Side-chain swaps in a minibinder against 50S ribosomal protein L30

The target is 50S ribosomal protein L30: MYCVIRIRGTIGVDFKIKYTLGNLRLNKPNHCIIVPENEYFLGMLKKAKDFIAYGTIDEEFAKQIDKKRKCETPDKTIKLYRLCPPRKGFERGGIRLGFNQKGALGNRGEKIKELVEKML

The starting minibinder is: HFYRIVRLLEYLLRKLRKKYSNPFVIYLILERVAEYYAKKLGSMRMFYDLFKELFKMMIKAVQ

Here is the predicted structure of the unmutated complex.
């Protein structure tokens, strides 16, 4: 499963990115979604990569999220959770750099679990 | 007009699924078609509504 966290705001953002985030239900910073792992959602995440952190989680961790936070969308394909800001903040590169540059954004693979744990 | 465009996108989705295996490629093609018609209609509300309908179609298609 993909786990996705909205990181940056959308002021001055291209409308295609805005509607992509809206369709993913990522309307506020620190909102978290869990979506099926397929090429459609992966393409959508890559499209919004400059505004989100994402990666893969297993079913066991998805259940842990659901136990600690109320699912806002229990009957939908996209499971939405409202998270707190991360304890000890984001990576030193901040919210405008990618994970490969010591920032918060983009694909972090299985390390997305570490970020989510700081926000539960 | 809006529902005619939605029906066109549904028709095109069925045709493109026979040609392309990657659903995101199909989405990108349909997004361009939707953008073309949304610009002709000239309404920002219809932009968002049309792209929302396309998003729903694609979720259903990849289930």
């Amino acid at each position: 499963m993909y786990c996705v966290i909205r990181i940056r705001g959308t002021i001055g953002v291209d409308f295609k990115i805005k509607y992509t985030l809206g369709n993913l239900r990522l309307n506020k910073p620190n909102h978290c979604i869990i979506v099926p792992e397929n090429e459609y959602f992966l393409g959508m995440l890559k499209k919004a990569k400059d505004f989100i952190a994402y990666g893969t989680i297993d079913e066991e961790f998805a259940k842990q999220i659901d136990k600690k936070r109320k699912c806002e969308t229990p009957d939908k394909t996209i499971k939405l959770y409202r998270l707190c800001p991360p304890r000890k903040g984001f990576e030193r590169g901040g919210i405008r750099l990618g994970f490969n540059q010591k920032g918060a954004l983009g694909n972090r693979g299985e390390k997305i679990k570490e970020l989510v744990e700081k926000m539960l | 007009h809006f529902y005619r465009i939605v029906r066109l996108l549904e028709y095109l989705l069925r045709k493109l699924r026979k040609k392309y295996s990657n659903p995101f490629v199909i989405y990108l093609i349909l997004e361009r078609v939707a953008e073309y018609y949304a610009k002709k209609l000239g309404s920002m509300r219809m932009f968002y509504d049309l792209f929302k309908e396309l998003f729903k179609m694609m979720i259903k298609a990849v289930q």

All structures and outcomes here are computed rather than measured, so each statement about binding is a prediction from a modelled interface.

The first variant swaps binder Phe51 to Arg and is classed as strongly reducing predicted affinity. Phe51, in the binder's third helix, lies against target Phe15 and Tyr19. With Arg there, the binder cannot be placed on the target with confidence, probably because a charged group is a poor partner for these aromatic rings. The starting sequence remains the working design.

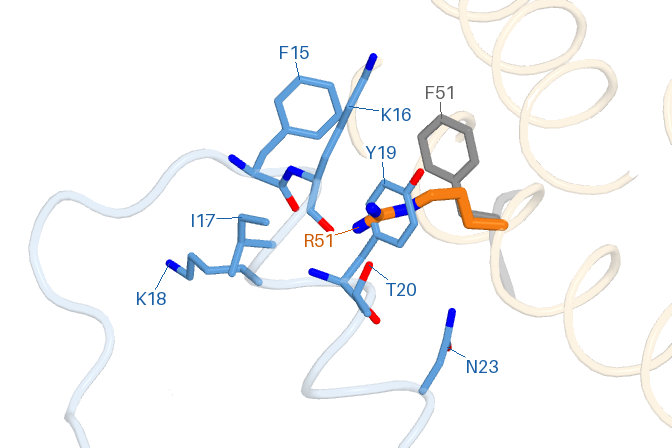
Binder Phe51 to Arg, overlaid on the earlier pose, with the old side chain gray, the new one orange and target residues including Phe15 and Tyr19 blue. Only one of the repeated predictions is pictured each time, with dashes for its possible hydrogen bonds; the discussion ignores those that don't recur across predictions.

With binder Val62 to His, predicted binding worsens sharply. Val62 sits at the end of the third helix against target Tyr40, whereas His makes no lasting contact. A compact nonpolar group seems to fit this edge better than a polar ring, and Val stays.

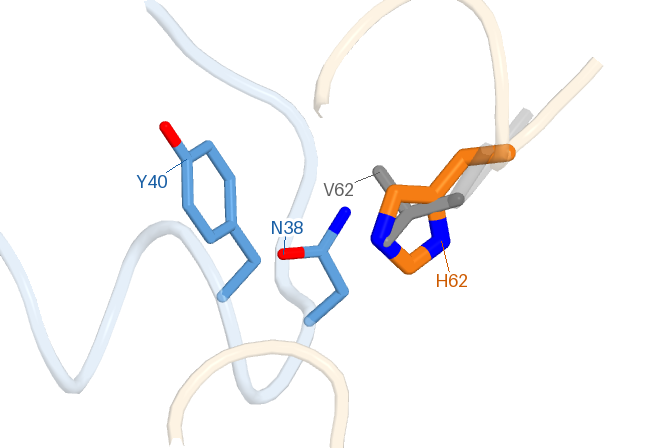
Binder Val62 to His, beside target Asn38 and Tyr40.

Under the binder Gln63 to Phe variant, interaction with the target is expected to be heavily disfavoured. This terminal Gln hydrogen-bonds to target Thr77, which a Phe side chain cannot do. The whole pose becomes uncertain, though, so we cannot be sure that bond is the reason.

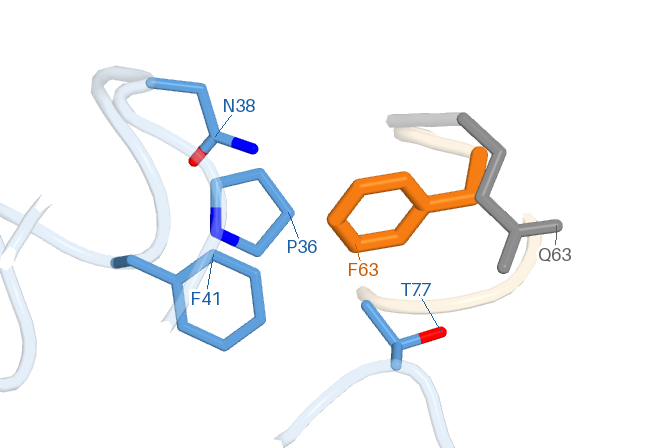
Binder Gln63 to Phe, near target Asn38, Phe41 and Thr77.

The binder bearing Tyr27 to Val is predicted to engage the target far less tightly than the working design does. From the second helix, Tyr27 rests on target Tyr40 and Met44 and hydrogen-bonds to target Tyr19. Val is presumably too short to span them, and no reliable arrangement of the complex emerges.

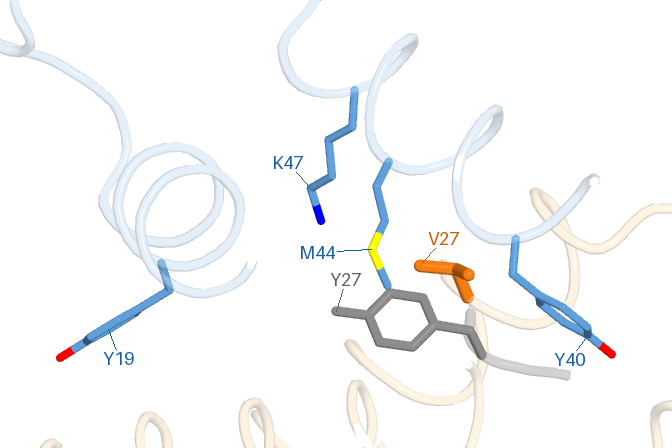
Binder Tyr27 to Val, with target Tyr19, Tyr40 and Met44.

Swap binder Glu31 to Trp and you get a steep decline in predicted binding. Glu31, also in the second helix, touches and hydrogen-bonds to target Tyr19 and forms a salt bridge with target Lys47. Trp removes the charge and adds bulk, either of which could explain why the binder's placement becomes unclear. The working design is still unchanged.

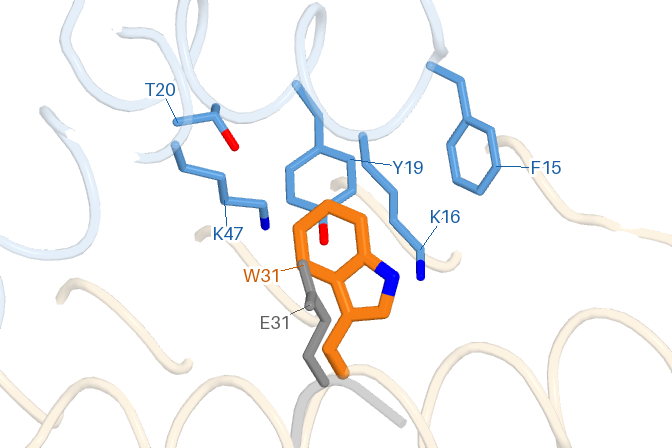
Binder Glu31 to Trp, overlaid on the earlier pose, with target Lys16, Tyr19 and Lys47.

The binder Lys52 to Arg swap boosts predicted affinity for the target. Lys52, in the third helix, only grazes target Asn23, while Arg comes close to target Arg25. Neighbouring positive charges would ordinarily repel, so the contacts do not explain the gain. Arg52 goes into the working design.

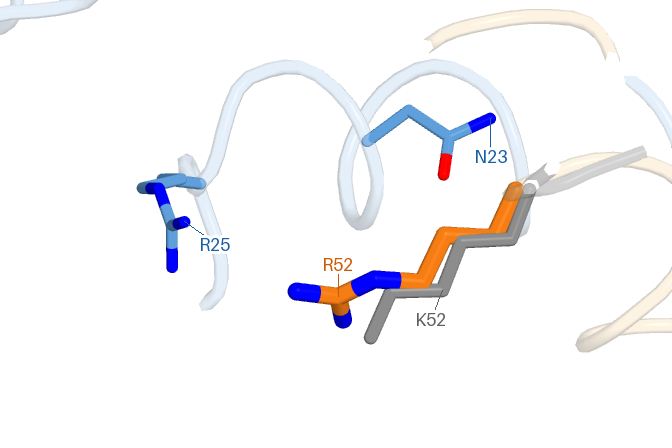
Binder Lys52 to Arg, beside target Asn23 and Arg25.

At the same position, binder Arg52 to Asp is computed to be affinity-reducing. Asp turns the like-charge pairing into a salt bridge with target Arg25, which looks attractive, but binder Phe55 also loses touch with target Leu24. That loss, or the low helix propensity of Asp, may outweigh the bridge. Arg52 stays.

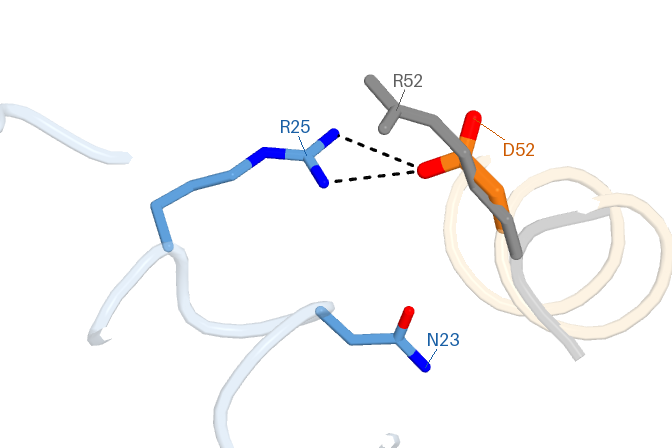
Binder Arg52 to Asp, beside target Asn23 and Arg25.

Modelled binding with binder Tyr27 to Phe worsens. Both rings lie against target Tyr40 and Met44, and in the working design Tyr27 no longer shows its hydrogen bond to target Tyr19. What disappears is a hydrogen bond from the backbone of binder Phe51 to target Asn23, so the hydroxyl may matter indirectly. Tyr is retained.

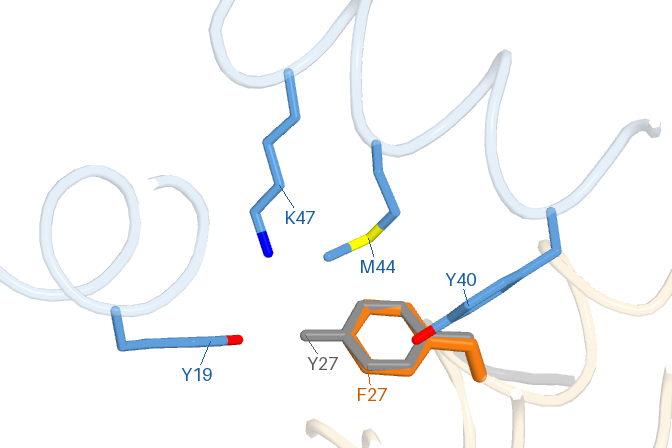
Binder Tyr27 to Phe, with target Tyr19, Tyr40 and Met44.

Under the binder Phe55 to His variant, interaction is predicted to be favoured. Phe55, in the third helix, nestles among target Asn23, Leu24, Tyr40, Met44 and Ile78. His keeps only Asn23 and Tyr40 as neighbours, but hydrogen-bonds to the backbone of the former and to the latter, which plausibly repays the lost nonpolar contact. Elsewhere, binder Val62 meets target Asn38, and binder Gln63 gives up its bond to target Thr77. His55 joins Arg52 in the working design.

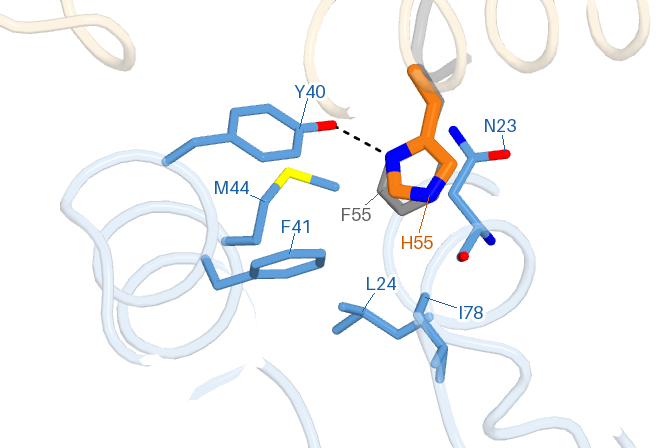
Binder Phe55 to His, among target Asn23, Leu24, Tyr40, Met44 and Ile78.

The binder bearing Tyr48 to Phe is expected to hold the target about as tightly as the working design does. This third-helix ring stays on target Tyr19 while trading target Phe15 for Lys18. The hydroxyl appears dispensable, but with nothing gained, Tyr48 stays.

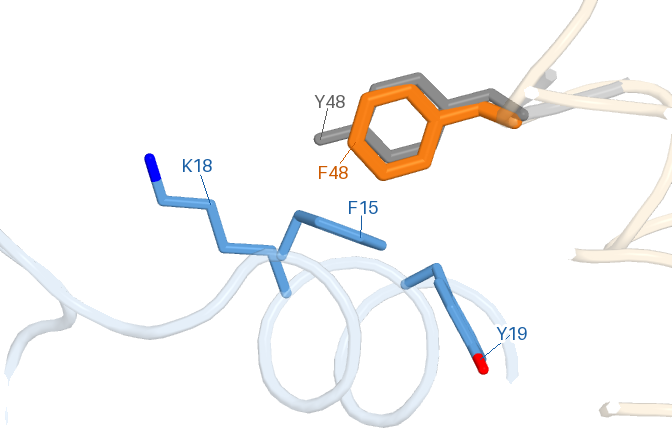
Binder Tyr48 to Phe, with target Phe15, Lys18 and Tyr19.

Introduce binder His55 to Gln and the result is a large drop in computed binding. Gln still touches target Asn23 and bonds to its backbone, and binder Gln63 regains its bond to target Thr77. However, both the packing and the hydrogen bond with target Tyr40 are gone, suggesting that position 55 needs to engage that ring. His is kept.

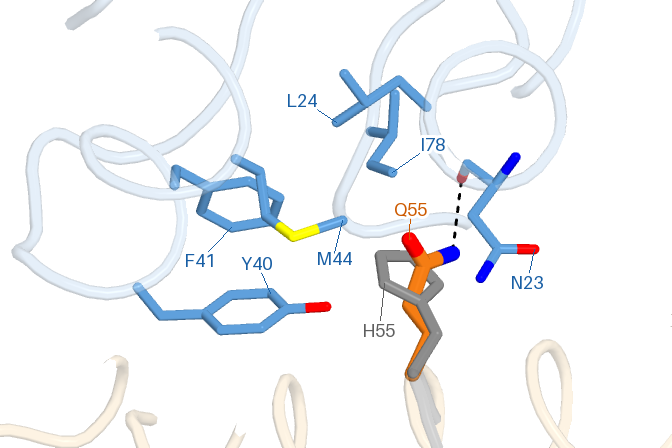
Binder His55 to Gln, with target Asn23, Tyr40 and their neighbours.

The binder Tyr48 to Ile swap compromises predicted affinity. Where Tyr lies against target Phe15 and Tyr19, Ile finds no consistent partner. Binder Glu31 also stops packing against target Tyr19, and binder Arg52 is no longer near target Arg25. Since Phe is tolerated, the reach and flat face of an aromatic ring seem to be what counts, and Tyr remains.

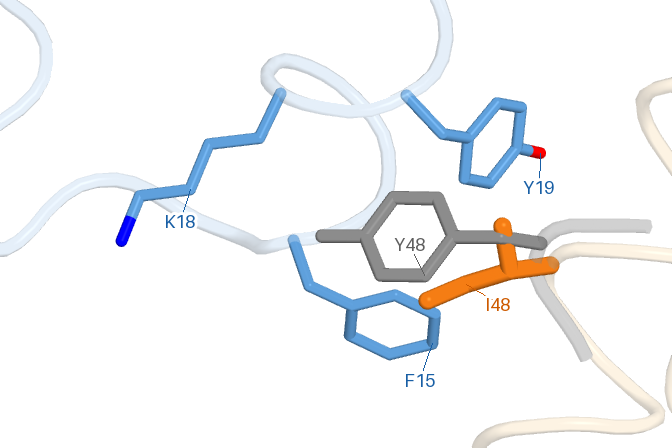
Binder Tyr48 to Ile, with target Phe15, Lys18 and Tyr19.

Binder Phe51 to Met is classed as affinity-enhancing in the prediction. Met preserves both the contact with target Tyr19 and the hydrogen bond from its own backbone to target Asn23. Binder Phe47 now reaches target Tyr19, binder Glu31 ceases to pack there, and binder Arg52 parts from target Arg25. A flexible side chain that, unlike Arg, is nonpolar may let the neighbouring rings settle better. Met51 enters the working design.

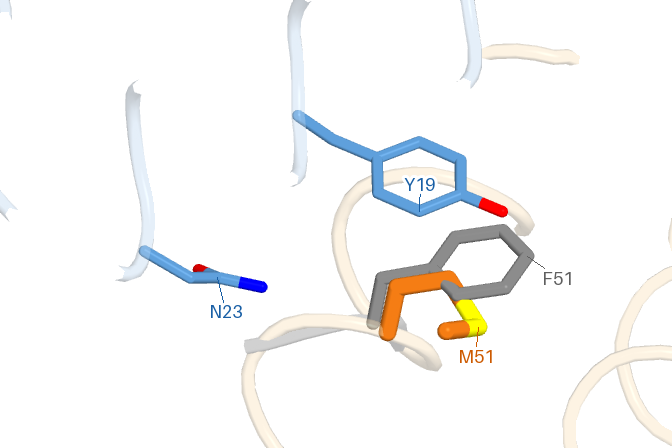
Binder Phe51 to Met, beside target Tyr19 and Asn23.

Predicted binding with binder Ser21 to Arg holds roughly level. Ser21, in the loop before the second helix, just brushes target Glu39, and Arg forms no persistent contact despite the opposite charge. The position seems peripheral, and the swap is not carried forward.

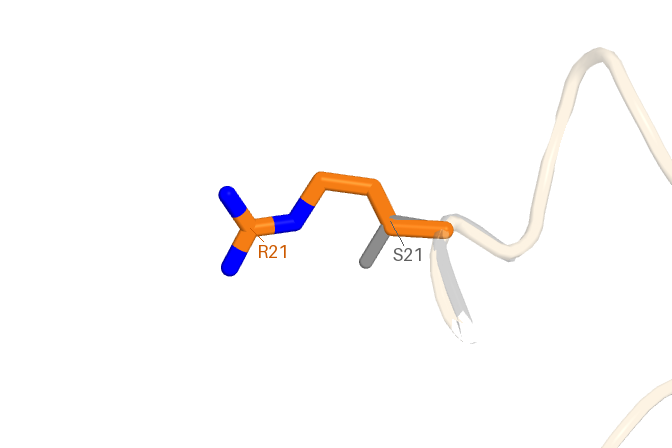
Binder Ser21 to Arg, with no target residue close enough to be drawn.

With binder Met58 to Ser, interaction is expected to be strongly disfavoured. Met58 extends from the third helix onto target Tyr40, and with Ser the complex has no well-defined pose. A short polar side chain probably cannot cover that ring, so Met stays.

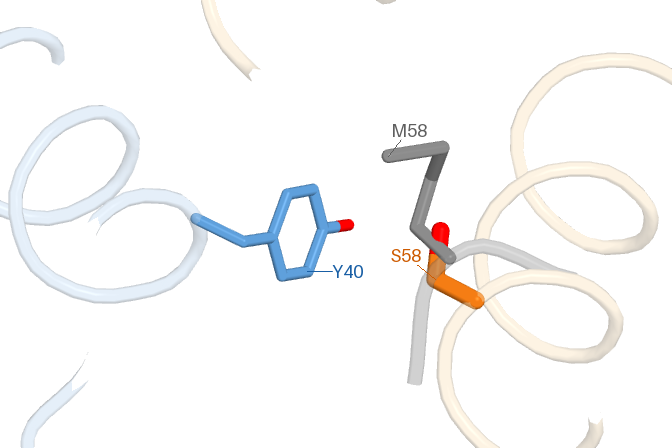
Binder Met58 to Ser, overlaid on the earlier pose, beside target Tyr40.

The binder bearing His55 to Leu is predicted to engage far less tightly than the working design does. Leu still touches target Asn23 and Tyr40 but hydrogen-bonds to neither. Binder Tyr48 also loses target Phe15, while binder Glu31 again packs against target Tyr19. Taken with Phe and Gln, this suggests that His suits the site by combining a ring with hydrogen bonding.

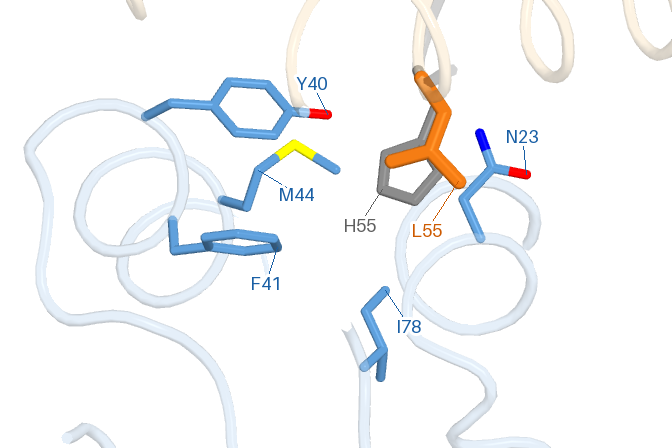
Binder His55 to Leu, among target Asn23, Tyr40, Phe41, Met44 and Ile78.

The best design overall carries Lys52 to Arg, Phe55 to His and Phe51 to Met. Its interface is confidently modelled, and its predicted binding is far better than that of the start.

Its sequence is: HFYRIVRLLEYLLRKLRKKYSNPFVIYLILERVAEYYAKKLGSMRMFYDLMRELHKMMIKAVQ

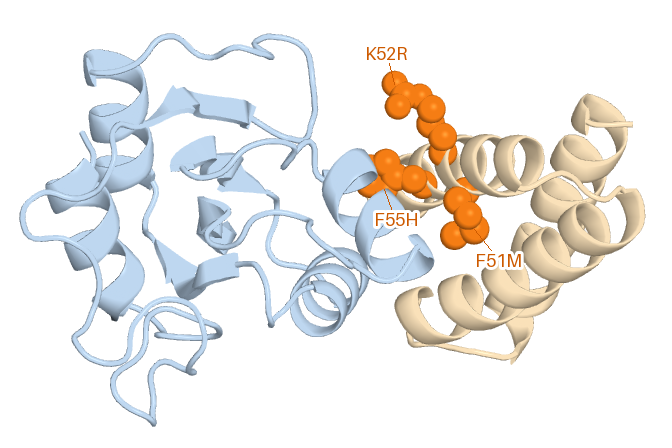
The whole final complex, with the target pale blue, the binder pale orange and the changed binder side chains Met51, Arg52 and His55 as orange spheres.

The predictions favour a binder whose second and third helices cover the surfaces around target Tyr19 and Tyr40. On the Tyr19 side, they prefer an aromatic ring at binder position 48, a flexible nonpolar Met at 51, and Glu at 31, which bonds to that tyrosine and pairs with target Lys47. On the Tyr40 side, they prefer Tyr at binder position 27, a long nonpolar Met at 58, and His at 55, linking target Tyr40 to the backbone of target Asn23. At the margins they favour binder Val62, Gln63 and Arg52, the last for reasons the contacts leave open.

They disfavour a positive charge at binder position 51, shorter side chains at 27, 48 or 58, bulky rings at 31, 62 or 63, and replacements for His55 that keep only part of its packing and hydrogen bonding. A new salt bridge is no guarantee either, since binder Asp52 forms one and is still predicted to bind less well than Arg.